# Designing a minibinder against a phage envelope protein

The target is a phage envelope protein from bacteria.

Target sequence: MFTLSDINTAHGKVKTGADFPQYVQDLISLGVLSYEVFVADGHTTYFGAKSYTVADSAKHTALTIAGRYASDDFVTALKAHQRGDTDYPRFLSDCANSGVHKWVMDLQKLTCSYYDIGGNEVWTERIAEGDR

Starting binder: NAIKEIRKKLKRLIKEFKENPSGFQLYFYAQRYLLRKLISKAKTPEERREARKKFRELTEEVIKELQ

In silico complex, binder last:
Amino acid sequence: MFTLSDINTAHGKVKTGADFPQYVQDLISLGVLSYEVFVADGHTTYFGAKSYTVADSAKHTALTIAGRYASDDFVTALKAHQRGDTDYPRFLSDCANSGVHKWVMDLQKLTCSYYDIGGNEVWTERIAEGDR
Amino acid sequence: NAIKEIRKKLKRLIKEFKENPSGFQLYFYAQRYLLRKLISKAKTPEERREARKKFRELTEEVIKELQ
Repeated sequence: MFTLSDINTAHGKVKTGADFPQYVQDLISLGVLSYEVFVADGHTTYFGAKSYTVADSAKHTALTIAGRYASDDFVTALKAHQRGDTDYPRFLSDCANSGVHKWVMDLQKLTCSYYDIGGNEVWTERIAEGDR
Repeated sequence: NAIKEIRKKLKRLIKEFKENPSGFQLYFYAQRYLLRKLISKAKTPEERREARKKFRELTEEVIKELQ
């Protein structure tokens, strides 16, 4: 069973965002099936086989998540961050204000999915290969 | 100019990654966007290869600067 220490070791090999595909492979090799990141406080829960879980701690003070998903607001915020126009704290605030509660990295399907507080999947992207 | 703006954003992304690893996929997408922006003017496979090399060199310079 993988531990937070194993995950931290895999993360410690990463130098830039370009190393994300290798990080995904390292997590798969550890037996991680998925992980989810909560917008409100940044904590992460990692999932393995047979309902195994391990949770990392909160990373920031709590944000209030809007109770209603605002699709246009979220998509605008996501694209702006993907262009490098906003920093990470701003992206989290935009997620919170548009009603996005968490995202889930599914390492079996190779997807990143975003969810509102009702548990509805509101946006999904494939974990993309790097630009060639 | 465009190189300076790309370098500035890349430096911020790499610094933020060290502080906020939970958003790792987000940094991947943003760095990919910056790379695509650098190669957007390339007209040939050779020019694209040189742009990618430049981006790698820029990235390594930023990593070294932040150490």

All structures and outcomes here are computed predictions, and none has been tested experimentally.

## Glu16→Arg + Gln31→Asn

Binder Glu16, in the first helix, lies against target Asp87 despite their like charges and hydrogen-bonds to Tyr88's backbone. Binder Gln31, in the second helix, hydrogen-bonds to target Thr16 and Gly17. Following both mutations, how does binding compare with the starting design, our running best?

Prediction: It binds far worse.

The variant has no reliable modelled placement on the target, so neither mutation can be singled out.

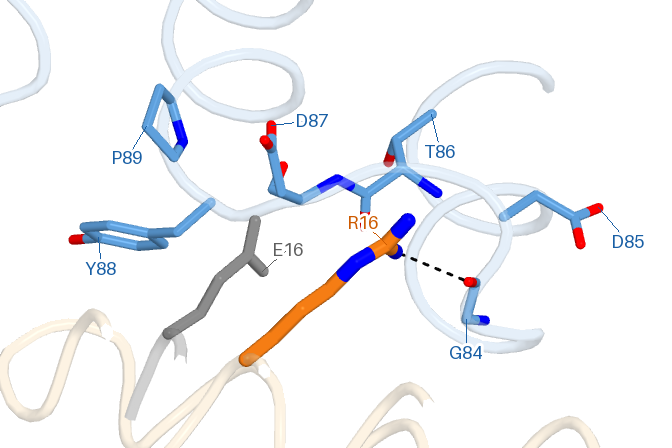
Glu16→Arg near target Asp87 and Tyr88, with the old side chain gray, the new one orange and target residues blue. Dashes in these pictures mark polar contacts in a single prediction; the text goes by what most predictions agree on, which may be fewer bonds.

## Arg12→Leu + Gly23→Asp

Binder Arg12, in the first helix, hydrogen-bonds to the backbone of target Gly84 and Thr86. Binder Gly23, in the following loop, grazes target Tyr88 and Trp103. Does this variant lose affinity?

Prediction: Yes, a great deal.

Leu12 makes no lasting contact, Asp23 meets target Tyr88, and binder Ser22 loses its contacts. Lost hydrogen bonds or a crowded loop could each be responsible.

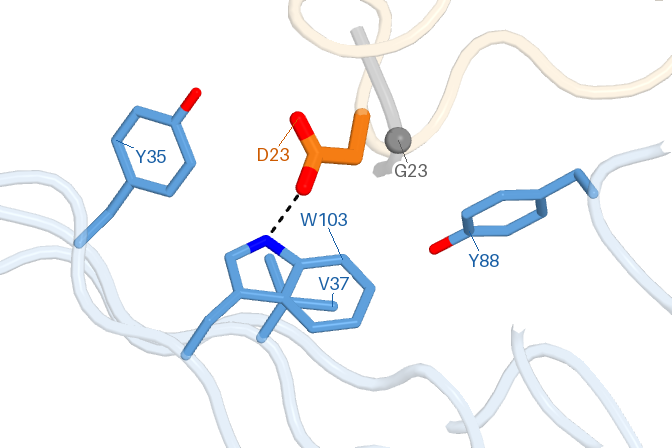
Gly23→Asp near target Tyr88 and Trp103.

## Leu26→Val

Binder Leu26, in the second helix, nestles among target His81, Tyr88, Phe91 and Trp103. Is valine a gain, a loss or neutral for binding?

Prediction: A large loss.

Val26 no longer reaches target Trp103, and binder Ser22 again loses its hold. The shorter side chain probably underfills this aromatic pocket.

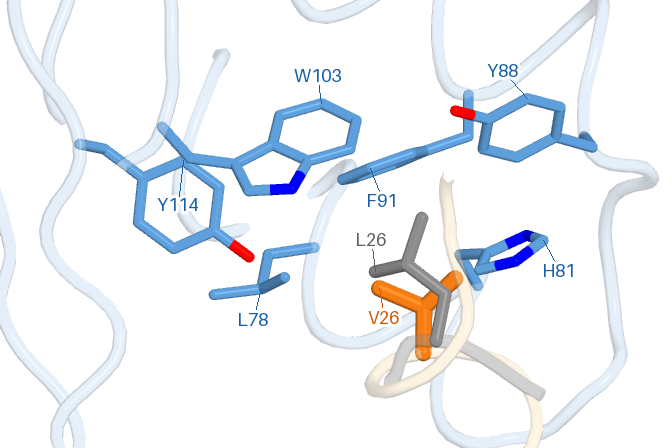
Leu26→Val among target His81, Tyr88, Phe91 and Trp103.

## Arg52→Lys

Binder Arg52, in the third helix, forms a salt bridge with target Asp131 and hydrogen-bonds to Arg132's backbone. Should we worry that lysine might wreck binding?

Prediction: No, binding stays about the same.

Lys52 has no steady partner, suggesting that these contacts at the target's tail contribute little. The running best keeps arginine.

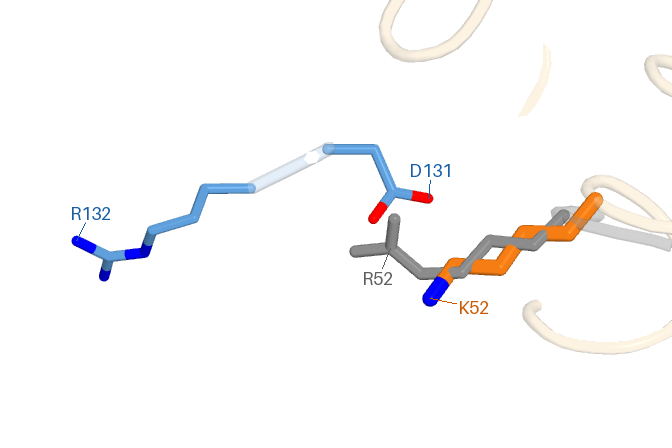
Arg52→Lys near target Asp131 and Arg132.

## Arg32→Tyr

Binder Arg32, in the second helix, rests against target Asp131. With tyrosine there, how does the variant compare with the running best?

Prediction: It binds worse.

Tyr32 only brushes the aspartate. A flexible, positive side chain probably suits this acidic neighbour better than a neutral ring.

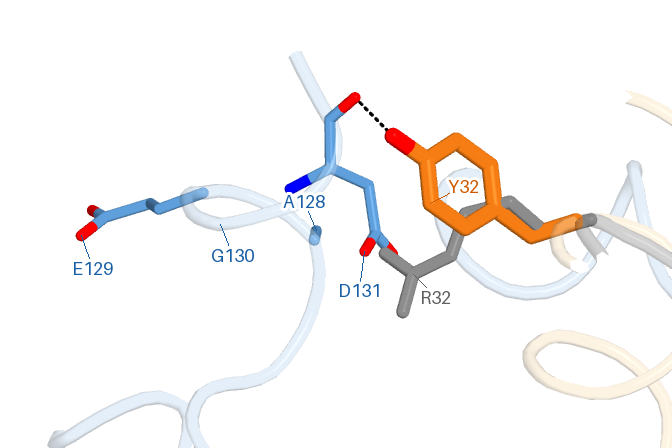
Arg32→Tyr near target Asp131.

## Leu26→Phe

Binder Leu26 occupies the target pocket of His81, Tyr88, Phe91 and Trp103. Does the phenylalanine variant lose affinity?

Prediction: No, it gains affinity and becomes the running best.

Phe26 contacts target His81, Phe91 and Trp103, and binder Ala30 gains a backbone hydrogen bond with target Gln82. Considering valine's result, the larger ring probably fills the pocket more fully.

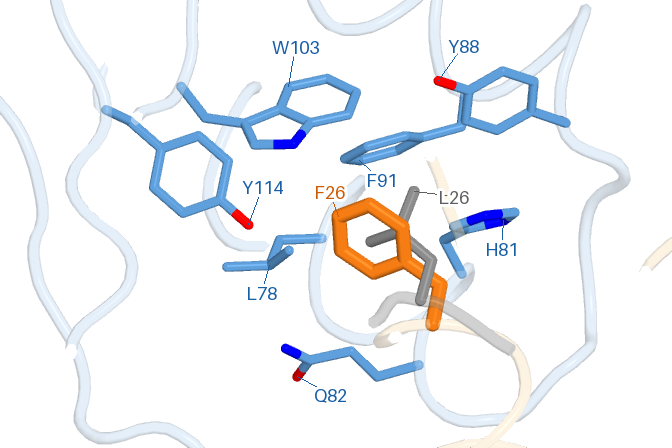
Leu26→Phe among target His81, Tyr88, Phe91 and Trp103.

## Arg32→Lys + Tyr33→Phe

In the running best, binder Arg32 only skims target Ala128 and Asp131, while neighbouring Tyr33 lies against target Arg83. Is this pair a gain, a loss or neutral?

Prediction: A gain, and both mutations carry forward.

Lys32 forms a salt bridge with target Asp131, and Phe33 keeps the Arg83 contact. The charge pairing may help, but this variant cannot separate the two mutations.

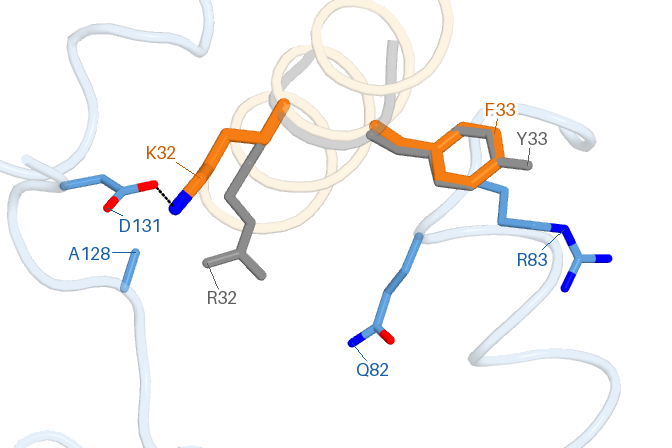
Arg32→Lys + Tyr33→Phe near target Asp131 and Arg83.

## Ser22→Val + Ile63→His

Binder Ser22, in the loop, touches target Val37 and hydrogen-bonds to Thr44. Binder Ile63, in the third helix, touches target Thr16. Might these mutations damage binding?

Prediction: Yes, binding worsens sharply.

Val22 touches both of serine's partners but has no hydroxyl to bond with. His63 shifts to target Lys15, and binder Ile14 and Phe17 also lose target Thr16. Either mutation could account for the drop.

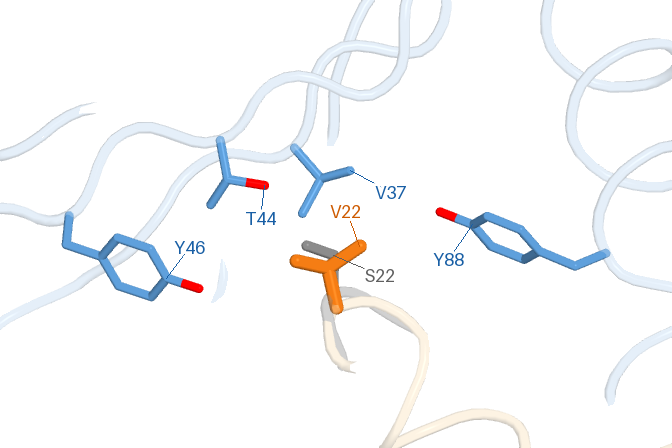
Ser22→Val near target Val37 and Thr44.

## Tyr27→Met

Binder Tyr27, in the second helix, makes only glancing contact with target Gly17 and Tyr88. With methionine there, how does binding compare?

Prediction: It binds better, giving a new running best.

Met27 settles against target Thr16 and Gly17, while binder Phe17 moves from target His11, Val14 and Lys15 to Tyr88. A flexible nonpolar chain may follow the target's loop more closely than a rigid ring.

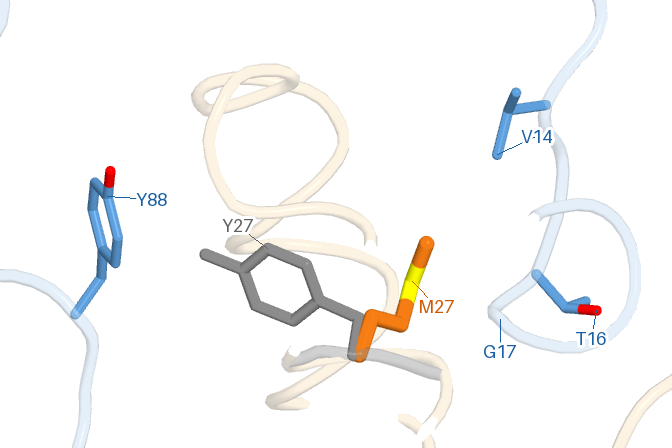
Tyr27→Met near target Thr16, Gly17 and Tyr88.

## Ser22→Asp + Gly23→Asn

Binder Ser22 touches target Val37 and bonds to Thr44, while binder Gly23 grazes target Tyr88. Does this variant lose affinity?

Prediction: Yes, affinity falls.

Asp22 trades serine's partners for a hydrogen bond to target His11 and a salt bridge with Lys59. Asn23 bonds to target His81. Binder Glu16 and Phe17 lose their packing against target Tyr88, so the new bonds may come at the expense of fit.

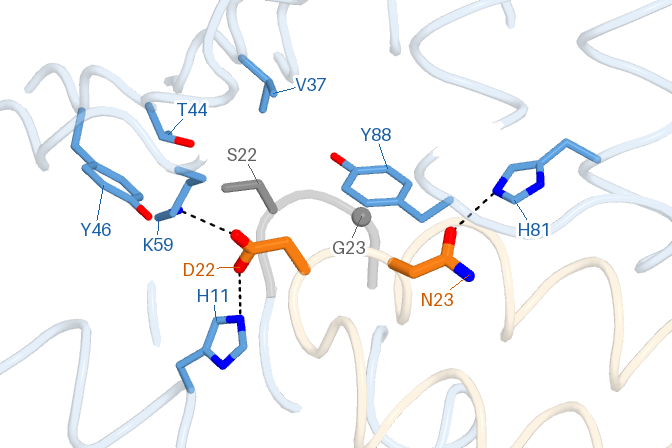
Ser22→Asp + Gly23→Asn near target His11, Thr44, Lys59 and His81.

## Gln25→Arg

Binder Gln25, early in the second helix, rests on target Phe20 and Met105. Gain, loss or neutral with arginine?

Prediction: A large loss.

Arg25 adds contacts with target Cys112 and Ile127, a hydrogen bond to Tyr114 and a salt bridge with Glu125. These additions do not explain the result, though burying a bulky charged group among nonpolar residues may cost more than they repay.

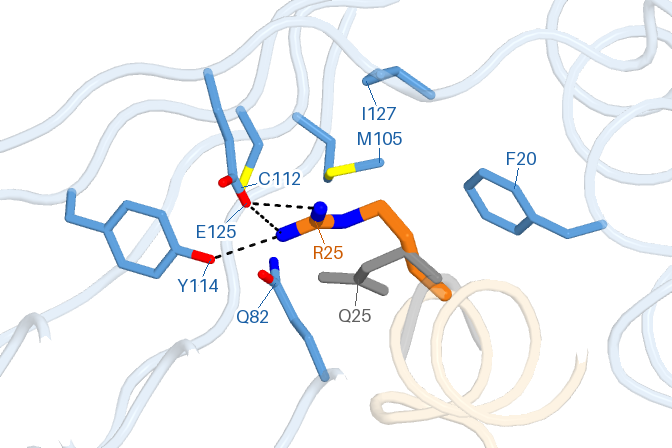
Gln25→Arg near target Phe20, Met105, Tyr114 and Glu125.

## Ser22→Asp

Binder Ser22 sits against target Val37 and bonds to Thr44. Is aspartate on its own a cause for worry?

Prediction: Yes, binding becomes far worse.

Asp22 keeps the bond to target Thr44 and pairs with Lys59, but leaves Val37 and approaches the like-charged Asp56. Repulsion may contribute here. Every variant replacing this serine fares worse, suggesting that the site favors a small, neutral hydroxyl.

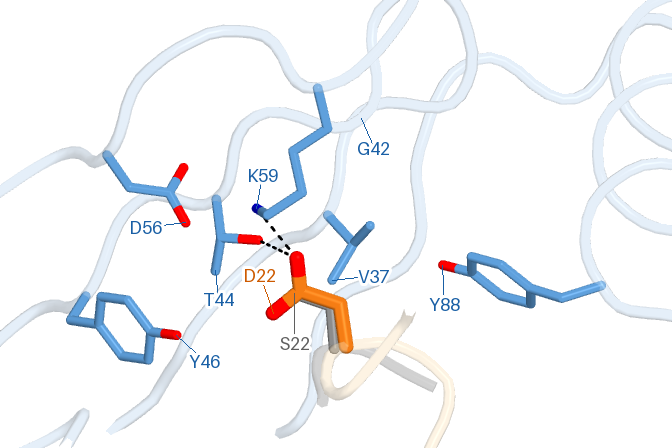
Ser22→Asp near target Thr44, Asp56 and Lys59.

## Phe33→Tyr

Binder Phe33 lies against target Arg83. With tyrosine restored, how does binding compare with the running best?

Prediction: It binds comparably, and phenylalanine stays.

Tyr33 makes the same contact, so the hydroxyl seems unimportant. This points to Lys32 as the likelier source of the earlier joint gain, although the binder has since changed at position 27.

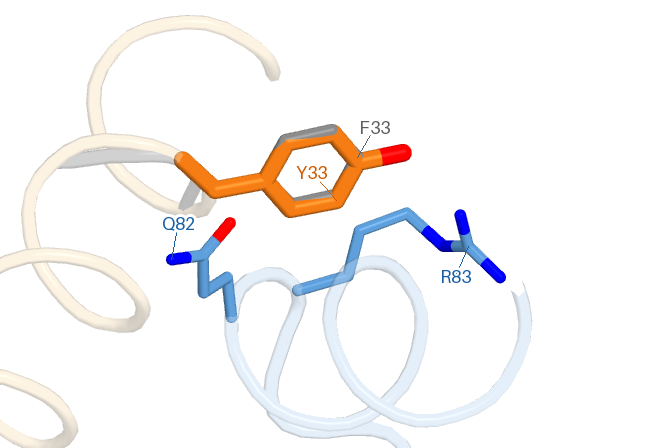
Phe33→Tyr near target Gln82 and Arg83.

## Gly23→Asn + Ala30→Gln

Binder Gly23 lightly touches target Tyr88, and binder Ala30, in the second helix, shares a backbone hydrogen bond with target Gln82. Does enlarging both cost affinity?

Prediction: Yes, the loss is large.

Both new side chains hydrogen-bond to target His81, and Gln30 also presses against Gln82 and Gly84. Binder Phe17 leaves target Tyr88. Crowding is plausible, but neither mutation is isolated.

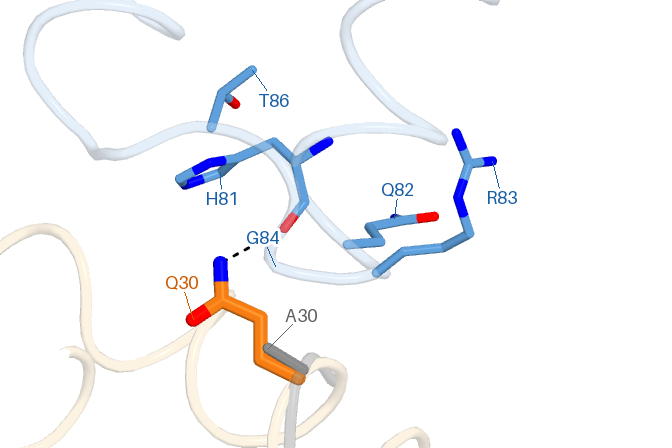
Ala30→Gln near target His81, Gln82 and Gly84.

## Phe33→Glu

Binder Phe33 offers its ring to target Arg83. Is glutamate a gain, a loss or neutral?

Prediction: A large loss.

Glu33 touches the arginine but forms no salt bridge, despite their opposite charges. A broad aromatic face probably suits this arginine better than a carboxylate does.

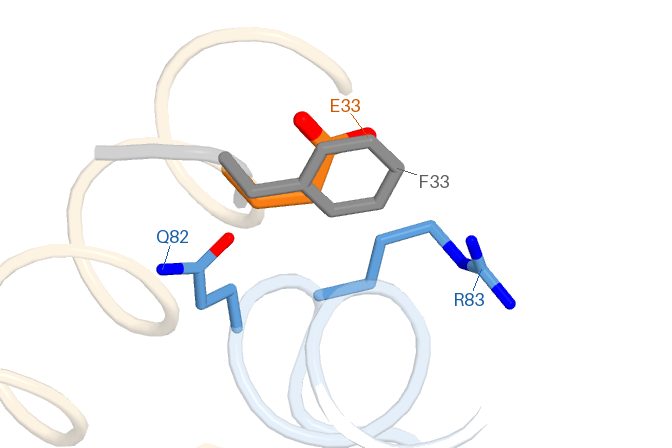
Phe33→Glu near target Gln82 and Arg83.

## Tyr29→His

Binder Tyr29, in the second helix, leans on target Gln82 and hydrogen-bonds to Arg126's backbone. Should histidine worry us?

Prediction: Yes, binding worsens.

His29 retains the contact with target Gln82 but loses the hydrogen bond, probably because it is too short to span the gap.

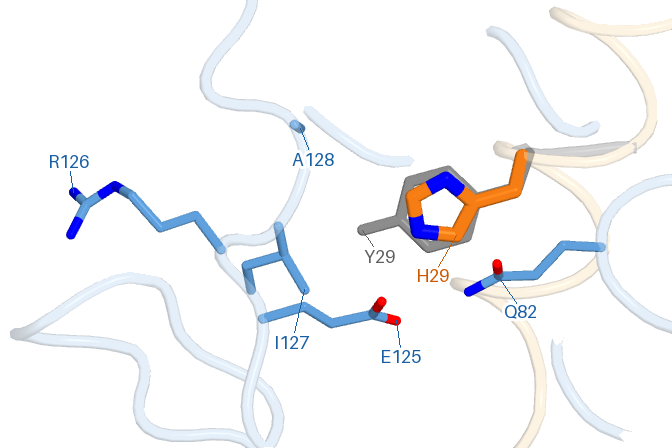
Tyr29→His near target Gln82 and Arg126.

## Phe33→His

Binder Phe33 rests on target Arg83. With histidine in its place, how does the variant compare?

Prediction: It binds worse.

His33 still touches the arginine, so the contact alone does not explain the drop. A smaller, more polar ring may stack less well, which would place it between phenylalanine or tyrosine and glutamate.

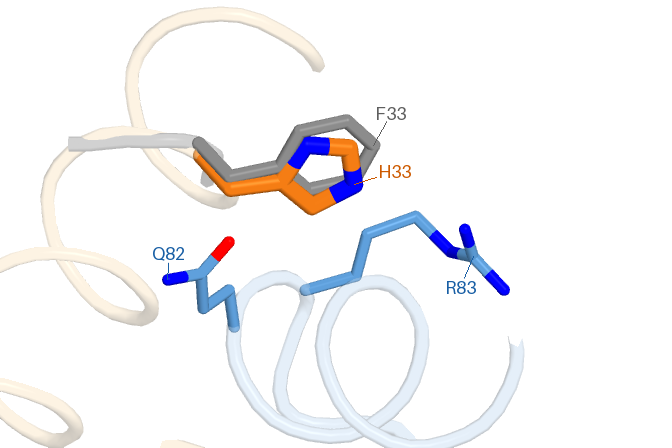
Phe33→His near target Gln82 and Arg83.

## The overall best design

The best design carries Leu26→Phe + Tyr27→Met + Arg32→Lys + Tyr33→Phe and is predicted to bind far better than the start.

Final binder: NAIKEIRKKLKRLIKEFKENPSGFQFMFYAQKFLLRKLISKAKTPEERREARKKFRELTEEVIKELQ

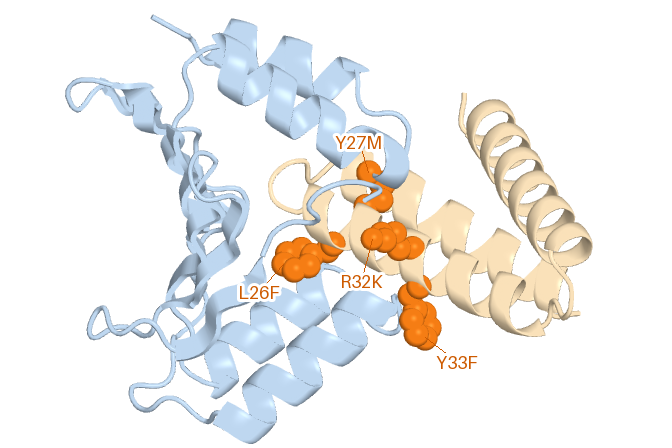
The final complex, with the target pale blue, the binder pale orange and side chains that differ from the start as orange spheres.

## What does this target want from a binder?

The binder's second helix and the loop before it carry most of the modelled interface. The predictions favor a large aromatic at binder position 26 for the pocket around target Trp103, and flexible methionine at 27 against target Thr16 and Gly17. They favor tyrosine at 29 to reach target Arg126's backbone, and phenylalanine or tyrosine at 33 against target Arg83. Binder Phe24 and Phe28 flank target Phe20, though neither is varied.

Serine is preferred at binder position 22 and neutral glutamine over arginine at 25. A positive side chain appears to suit 32, although its salt bridge is absent from the final model. Keeping binder Gly23 and Ala30 small looks prudent, on evidence from paired mutations only.

The predictions disfavor shrinking binder position 26, placing glutamate or histidine at 33, and adding charge at 22 or 25, even where a new salt bridge forms.